# Side-chain changes in a minibinder against a bacterial cupin barrel protein

The binder covered an exposed strand of the target, the loop following it and part of a neighboring strand, a surface where hydrophobic side chains lay beside charged ones. The target was a bacterial Cupin 2 conserved barrel domain protein, and the binder had 65 residues. All structures and binding effects described here were computed, not measured.

Target sequence: MEVKVIKTFKEAKQIWLGLEQEGHRRKVFRAVDEEQIGAKNMVAGVTIFEPGERCAAHSHPGSEEIDFVISGGCLAIDVTNNKQIRMEKNDFMWIPDGVEHIHYNDTEEPLVLLWCYAPPGQLPTK

Starting binder: MKLSEKQIDMIVRVTAKESGISEAEQEAIAAKLRAAQSKEDISAVYDMVEDKYGLALVSDSDYPH

This is the structural model for those sequences.
């Protein structure tokens, strides 16, 4: 196995999520996983949230997650513990196993969010 | 499960922007989405869009991120 570089916005698998629910639309660039580069122990990518966009509440059972704000900012919502935390450019967030969370771009600029979870989780049941 | 016209419009607009499809193609996709009555029907339309135009559209319930 050798070092691999993925040109995120040119080579990562691009997926549109949340089109069935207003405000949940977002573009995902899934760059690091087994399919894309043979990674065994983690999944990573970048998601772009336009102003007003958010993800559905979700968790990665069995996995920890880190997020990092590349540009823009957001309100991070810890749904499990009922708290809200502001993330700004260059902030990390750590999400413990099983903690349900939301990122909500309540700003006027695009949010570009790096995320990584390990180990690779199973698909959500809902 | 039946999509509203607003939801259909959103899906079609994203497809048009990303794939550059004609108005006739947009209307065909809208008609299929309007006829959909289940999650399986909607997924089938998304599969057709990916097969024809290379654009991945995925339901939140089918994808964690």
């Amino acid at each position: 196995m050798e070092v691999k570089v993925i040109k995120t916005f040119k080579e990562a698998k691009q997926i549109w999520l949340g089109l069935e629910q207003e405000g949940h639309r977002r573009k995902v660039f899934r760059a690091v996983d087994e399919e894309q580069i043979g990674a065994k122990n983690m999944v990573a990518g970048v998601t772009i949230f336009e102003p007003g966009e958010r993800c559905a509440a979700h968790s990665h059972p069995g996995s920890e997650e880190i997020d990092f704000v590349i540009s823009g900012g957001c309100l991070a919502i810890d749904v499990t513990n009922n708290k809200q935390i502001r993330m700004e450019k260059n902030d990390f967030m750590w999400i413990p196993d099983g903690v349900e969370h939301i990122h909500y771009n309540d700003t006027e600029e695009p949010l570009v969010l790096l995320w990584c979870y390990a180990p690779p989780g199973q698909l959500p049941t809902k | 499960m039946k999509l509203s016209e607003k939801q259909i419009d959103m899906i079609v607009r994203v497809t048009a922007k990303e794939s550059g499809i004609s108005e006739a193609e947009q209307e065909a996709i809208a008609a299929k989405l309007r006829a959909a009555q289940s999650k399986e029907d909607i997924s089938a339309v998304y599969d057709m869009v990916e097969d024809k135009y290379g654009l991945a559209l995925v339901s939140d319930s089918d994808y964690p991120h």

At the start, the binder's strand (Ala56 to Val58) paired with the backbone of target Trp16. Its first helix lay against target Trp16 and Leu19, and its tail reached across target Ile15 and Leu17.

## Step 1: L3I and A56L

With L3I and A56L, the binder was predicted to bind more tightly, and both changes were kept. Ile3 rested against target Glu20, which Leu3 had only grazed. Leu56 preserved the backbone bond to target Trp16 and the contact with Ile15, while also reaching Lys13. Either change may have helped by burying more surface.

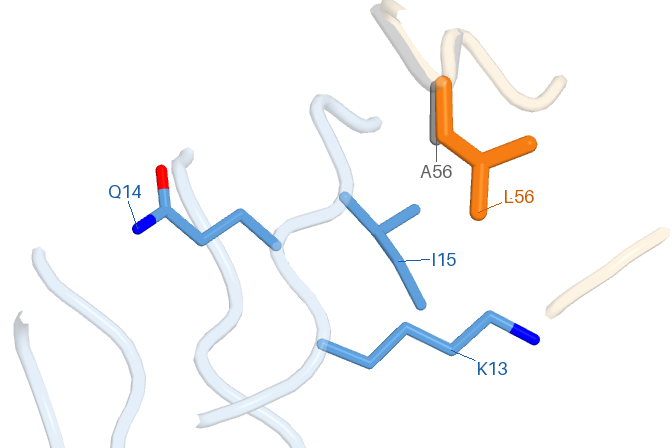
A56L beside target Lys13, Gln14 and Ile15, with the old side chain in gray, the new one in orange and target residues in blue. The close-ups each come from a single predicted structure, whose polar contacts are dashed; the text counts only contacts that most of the models share.

## Step 2: K6A, V14S and L56F

The predicted effect of K6A, V14S and L56F was strongly negative, so they were discarded. No reliable binding pose emerged. Alanine could not replace Lys6's salt bridge to target Glu22, and serine offered target Trp16 and Leu19 less hydrophobic surface than Val14 had. The added bulk of Phe56 may also have mattered.

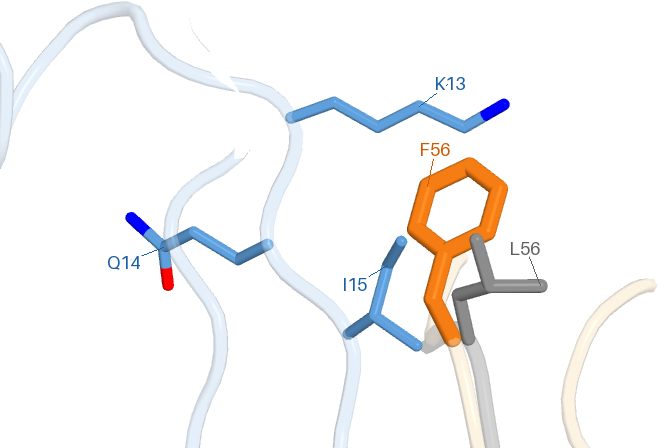
L56F, overlaid on the earlier pose, near target Lys13, Gln14 and Ile15.

## Step 3: K6L, Q7E, V14M and Y63R

K6L, Q7E, V14M and Y63R made the binder far less likely to bind, by the model, and were dropped. Its placement became uncertain. The charge paired with target Glu22 was gone, and Glu7 brought an acid to a site beside target Glu20 and Glu22. Arg63 put a positive charge where tyrosine had hydrogen-bonded to target Arg30. Repulsion was plausible at both sites, though neither was tested alone.

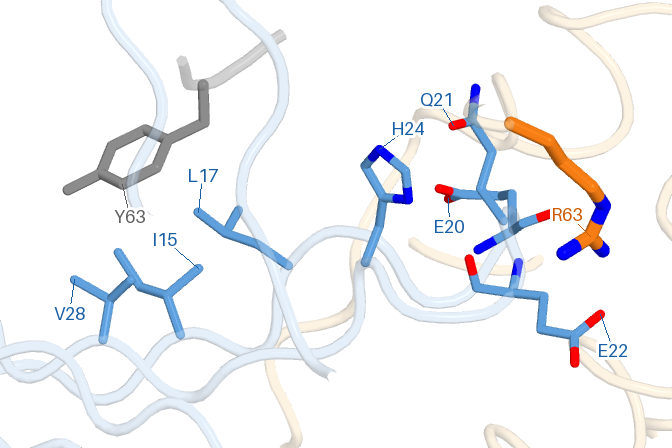
Y63R, overlaid on the earlier pose, with target residues including Ile15, Leu17 and Val28.

## Step 4: S59L

S59L was computed to be favorable and joined the best design so far. Ser59 had hydrogen-bonded to target Glu20, whereas leucine packed against it. Binder Tyr46 also gained a bond to the Glu20 backbone, and binder Met10 met target Leu19. Glutamate has a nonpolar stem, and covering it may have been worth more than the serine's bond.

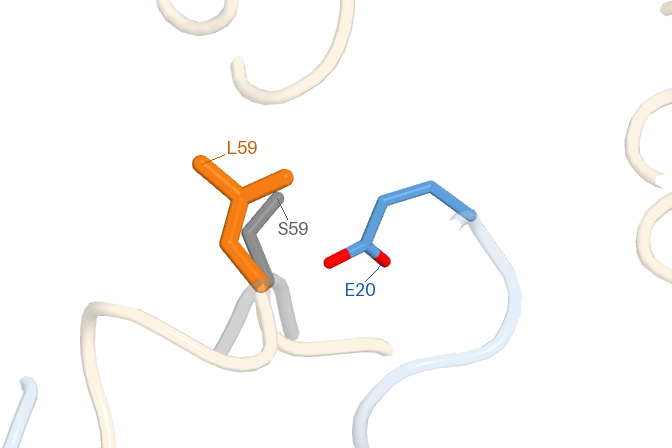
S59L next to target Glu20.

## Step 5: I3Y and Y46E

The variant carrying I3Y and Y46E was predicted to bind much more weakly and was set aside. It had no dependable pose. Tyr46 had hydrogen-bonded to both the side chain and backbone of target Glu20, which a glutamate would probably repel. Tyr3 also added bulk where isoleucine had touched that same target residue.

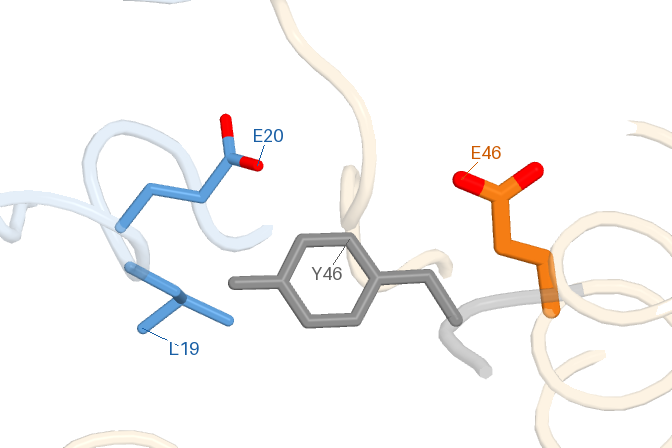
Y46E near target Leu19 and Glu20.

## Step 6: E18V

For E18V the predicted effect was negative, and Glu18 stayed. Glutamate had only brushed target Trp16 and Lys27 in the best design so far, and valine brushed Trp16 alone. Such faint contacts explained little, although losing a negative charge near Lys27 was a possible cause.

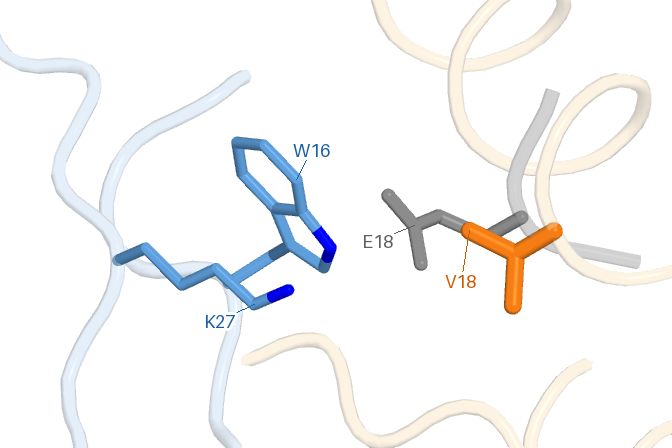
E18V beside target Trp16 and Lys27.

## Step 7: Y46I and Y63F

Together, Y46I and Y63F were computed to be highly unfavorable, and neither was retained. The model could not place the binder with confidence. Both changes removed a hydroxyl group: Tyr46 had bonded to target Glu20, and Tyr63 to target Arg30. Ile46 also lacked the aromatic ring, so the hydroxyls were not necessarily the whole cause.

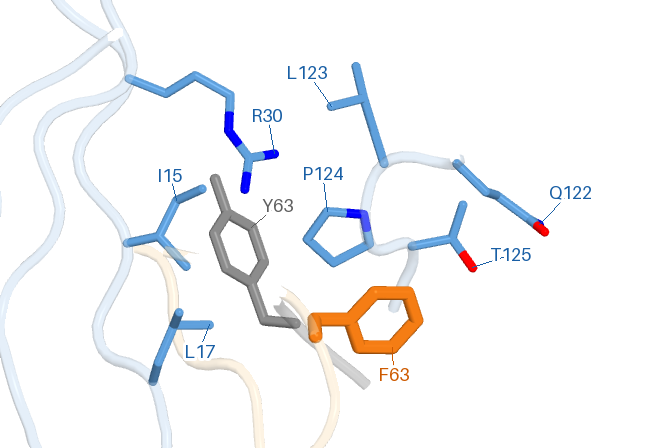
Y63F among target residues including Ile15, Leu17, Arg30 and Pro124.

## Step 8: V14I, V58I and P64K

V14I, V58I and P64K left the binder more likely to bind, by the model, and were carried forward. Ile14 still met target Trp16 and Leu19, and Ile58 still met target Ile15 and Leu17, perhaps filling those sites better with an extra carbon each. Lys64 kept proline's contact with target Pro124 but lost those with His58 and His60. Binder Glu18 also formed a salt bridge with target Lys27.

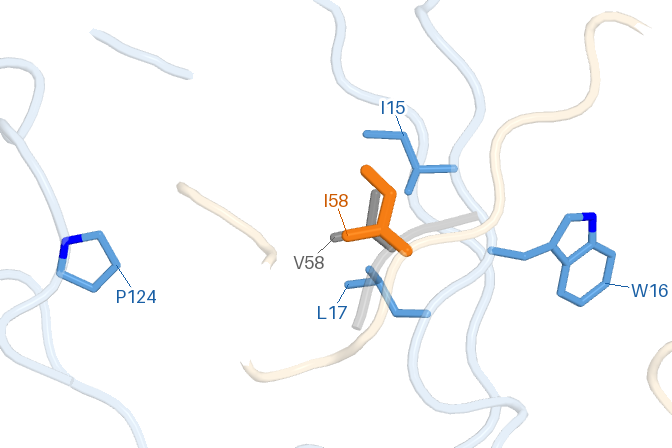
V58I with target Ile15, Trp16, Leu17 and Pro124.

## Step 9: T15V

T15V left predicted binding essentially unchanged and was not adopted. Neither threonine nor valine at this first-helix position made lasting contact with the target.

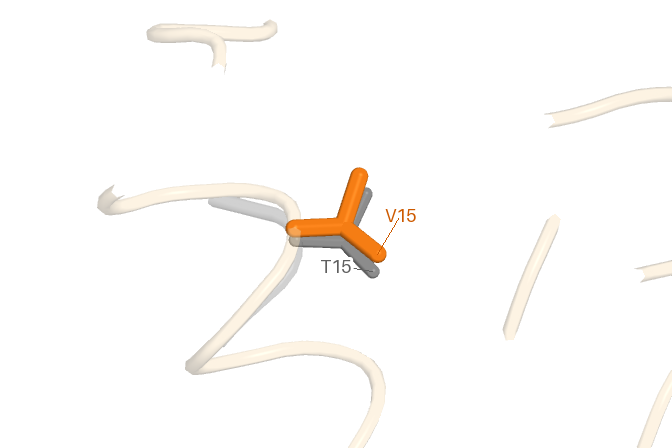
T15V, with no target residue close enough to be drawn.

## Step 10: I3L, E18A, D60H and K64T

Predicted binding was far weaker with I3L, E18A, D60H and K64T, which were rejected. No convincing pose was found. The set removed the acids behind binder Glu18's salt bridge to target Lys27 and binder Asp60's to target Arg26. Those losses were plausible causes, but the residues touching target Glu20 and Pro124 changed too.

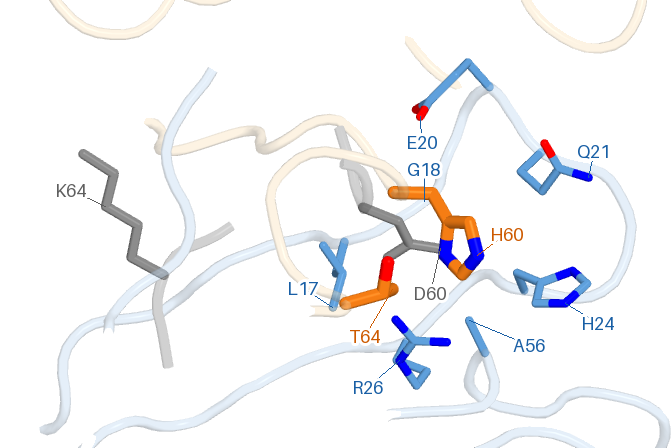
D60H and K64T, with target residues including Leu17, Glu20 and Arg26.

## Step 11: K6N and Y46K

K6N with Y46K had a large negative predicted effect and went no further. The binding pose was unresolved. Neutral Asn6 could not form a salt bridge with target Glu22. Lys46 might have been expected to attract target Glu20, but the pair did not make up for the original lysine and tyrosine.

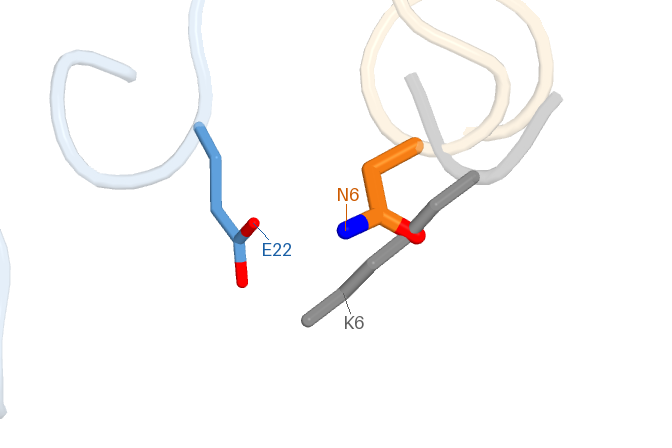
K6N, overlaid on the earlier pose, beside target Glu22.

## Step 12: A28E and L57F

The predicted effect of A28E and L57F was positive, and both were kept. Position 28, in the second helix, made no sustained target contact before or after. Phe57 took over leucine's contacts with target Trp16 and Leu19, and its broad ring was the likelier, though unproven, source of the gain. Binder Ile42 also reached target Glu20, while the salt bridge from binder Glu18 disappeared.

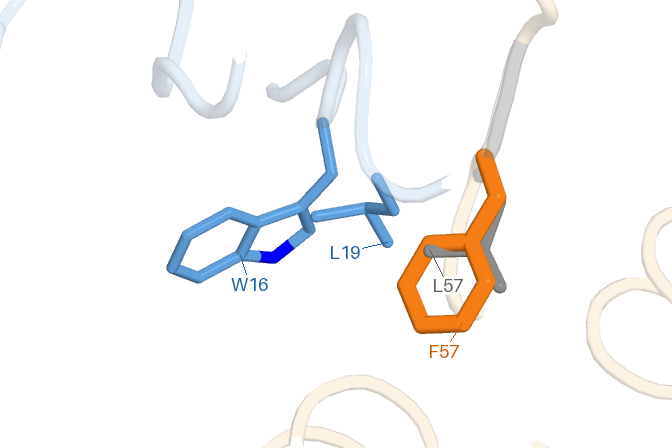
L57F against target Trp16 and Leu19.

## Step 13: I11T, S19A, Y53F and L55V

The combination of I11T, S19A, Y53F and L55V was predicted to bind more tightly and became the best design so far. The changed residues' own contacts did not explain this. Thr11 merely skimmed target Leu19, on which isoleucine had packed, Val55 skimmed target Trp16, and Ala19 and Phe53 stayed off the interface.

The benefit may have been indirect. Binder Glu18 regained its salt bridge to target Lys27 and both packed against and hydrogen-bonded to Trp16. Binder Tyr46 lost its bond to the side chain of target Glu20 but kept the backbone one.

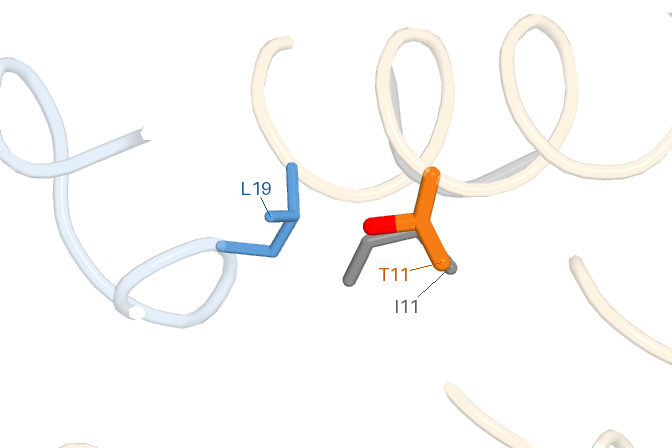
I11T near target Leu19.

## Step 14: K17L

With K17L the binder was about as likely to bind as before, by the model, and Lys17 was retained. Neither side chain engaged the target steadily, which probably explained why the charge mattered so little.

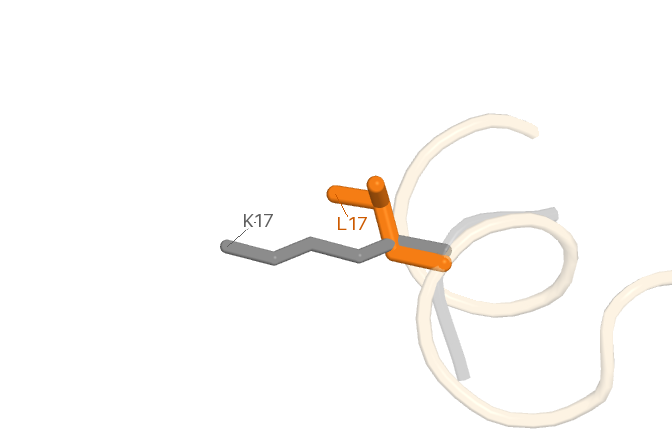
K17L, with no target residue within drawing range.

## Step 15: D60M and Y63I

D60M and Y63I were computed to be strongly unfavorable and were not kept. Met60 preserved the backbone bond to target Glu20 and packed against Leu17 and Glu20, but gave up the salt bridge to Arg26. Ile63 touched target Leu123 and Pro124 instead of Ile15 and Leu17. Binder Met1 and Ile3 also lost contact with target Glu20. The new packing apparently did not offset these losses.

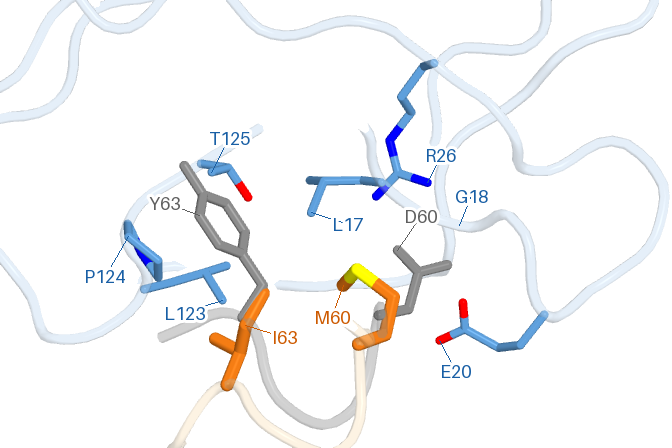
D60M and Y63I, with target residues including Leu17, Glu20, Arg26, Leu123 and Pro124.

## Step 16: E18D, Y46Q, I58V and D60R

After E18D, Y46Q, I58V and D60R, the binder was predicted to bind far more weakly, and the set was abandoned. No trustworthy pose remained. Arg60 reversed the charge that had paired with target Arg26, and the shorter Asp18 may not have reached target Lys27. Gln46 replaced the tyrosine bonded to target Glu20, and Val58 undid an earlier enlargement. Their effects could not be separated.

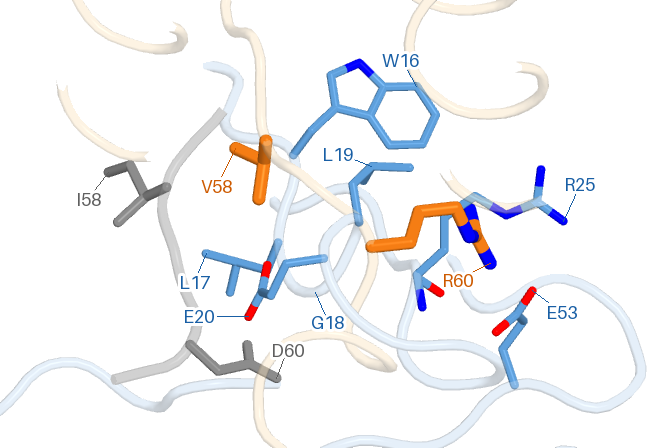
D60R and I58V, overlaid on the earlier pose, with target residues including Trp16, Leu17 and Glu20.

## The resulting design

The best design overall came from step 13 and combined the changes of steps 1, 4, 8, 12 and 13. It was predicted to bind far more tightly than the start, with a confidently modelled interface.

Final binder: MKISEKQIDMTVRITAKEAGISEAEQEEIAAKLRAAQSKEDISAVYDMVEDKFGVLFILDSDYKH

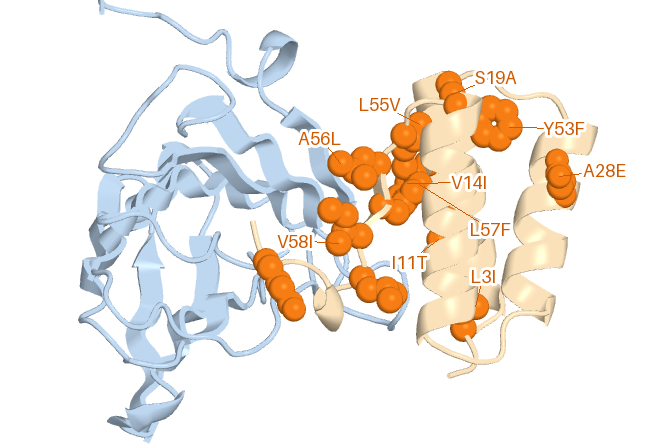
The whole final complex, with the target in pale blue, the binder in pale orange and side chains that differ from the start as orange spheres.

## What this target wanted from a binder

The predictions favored a strand paired with the backbone of target Trp16 and surrounded by sizeable hydrophobic side chains. Binder Leu56, Ile58 and Tyr63 covered target Ile15, with the last two also on Leu17, while binder Met10 met target Leu19 and binder Ile14 and Phe57 covered both Trp16 and Leu19. Target Glu20 suited packing from binder Ile3 and Leu59, together with a hydrogen bond from Tyr46.

Around this core, the predictions favored complementary charges: binder Lys6 for target Glu22, Glu18 for target Lys27, and Asp60 for target Arg26. They argued against removing those charges, replacing Tyr46 or Tyr63, or adding acids near target Glu20 and Glu22. Of these cautions, only the one for Glu18 rested on a change made alone. The changes tried at binder positions 15 and 17, off the interface, made little predicted difference.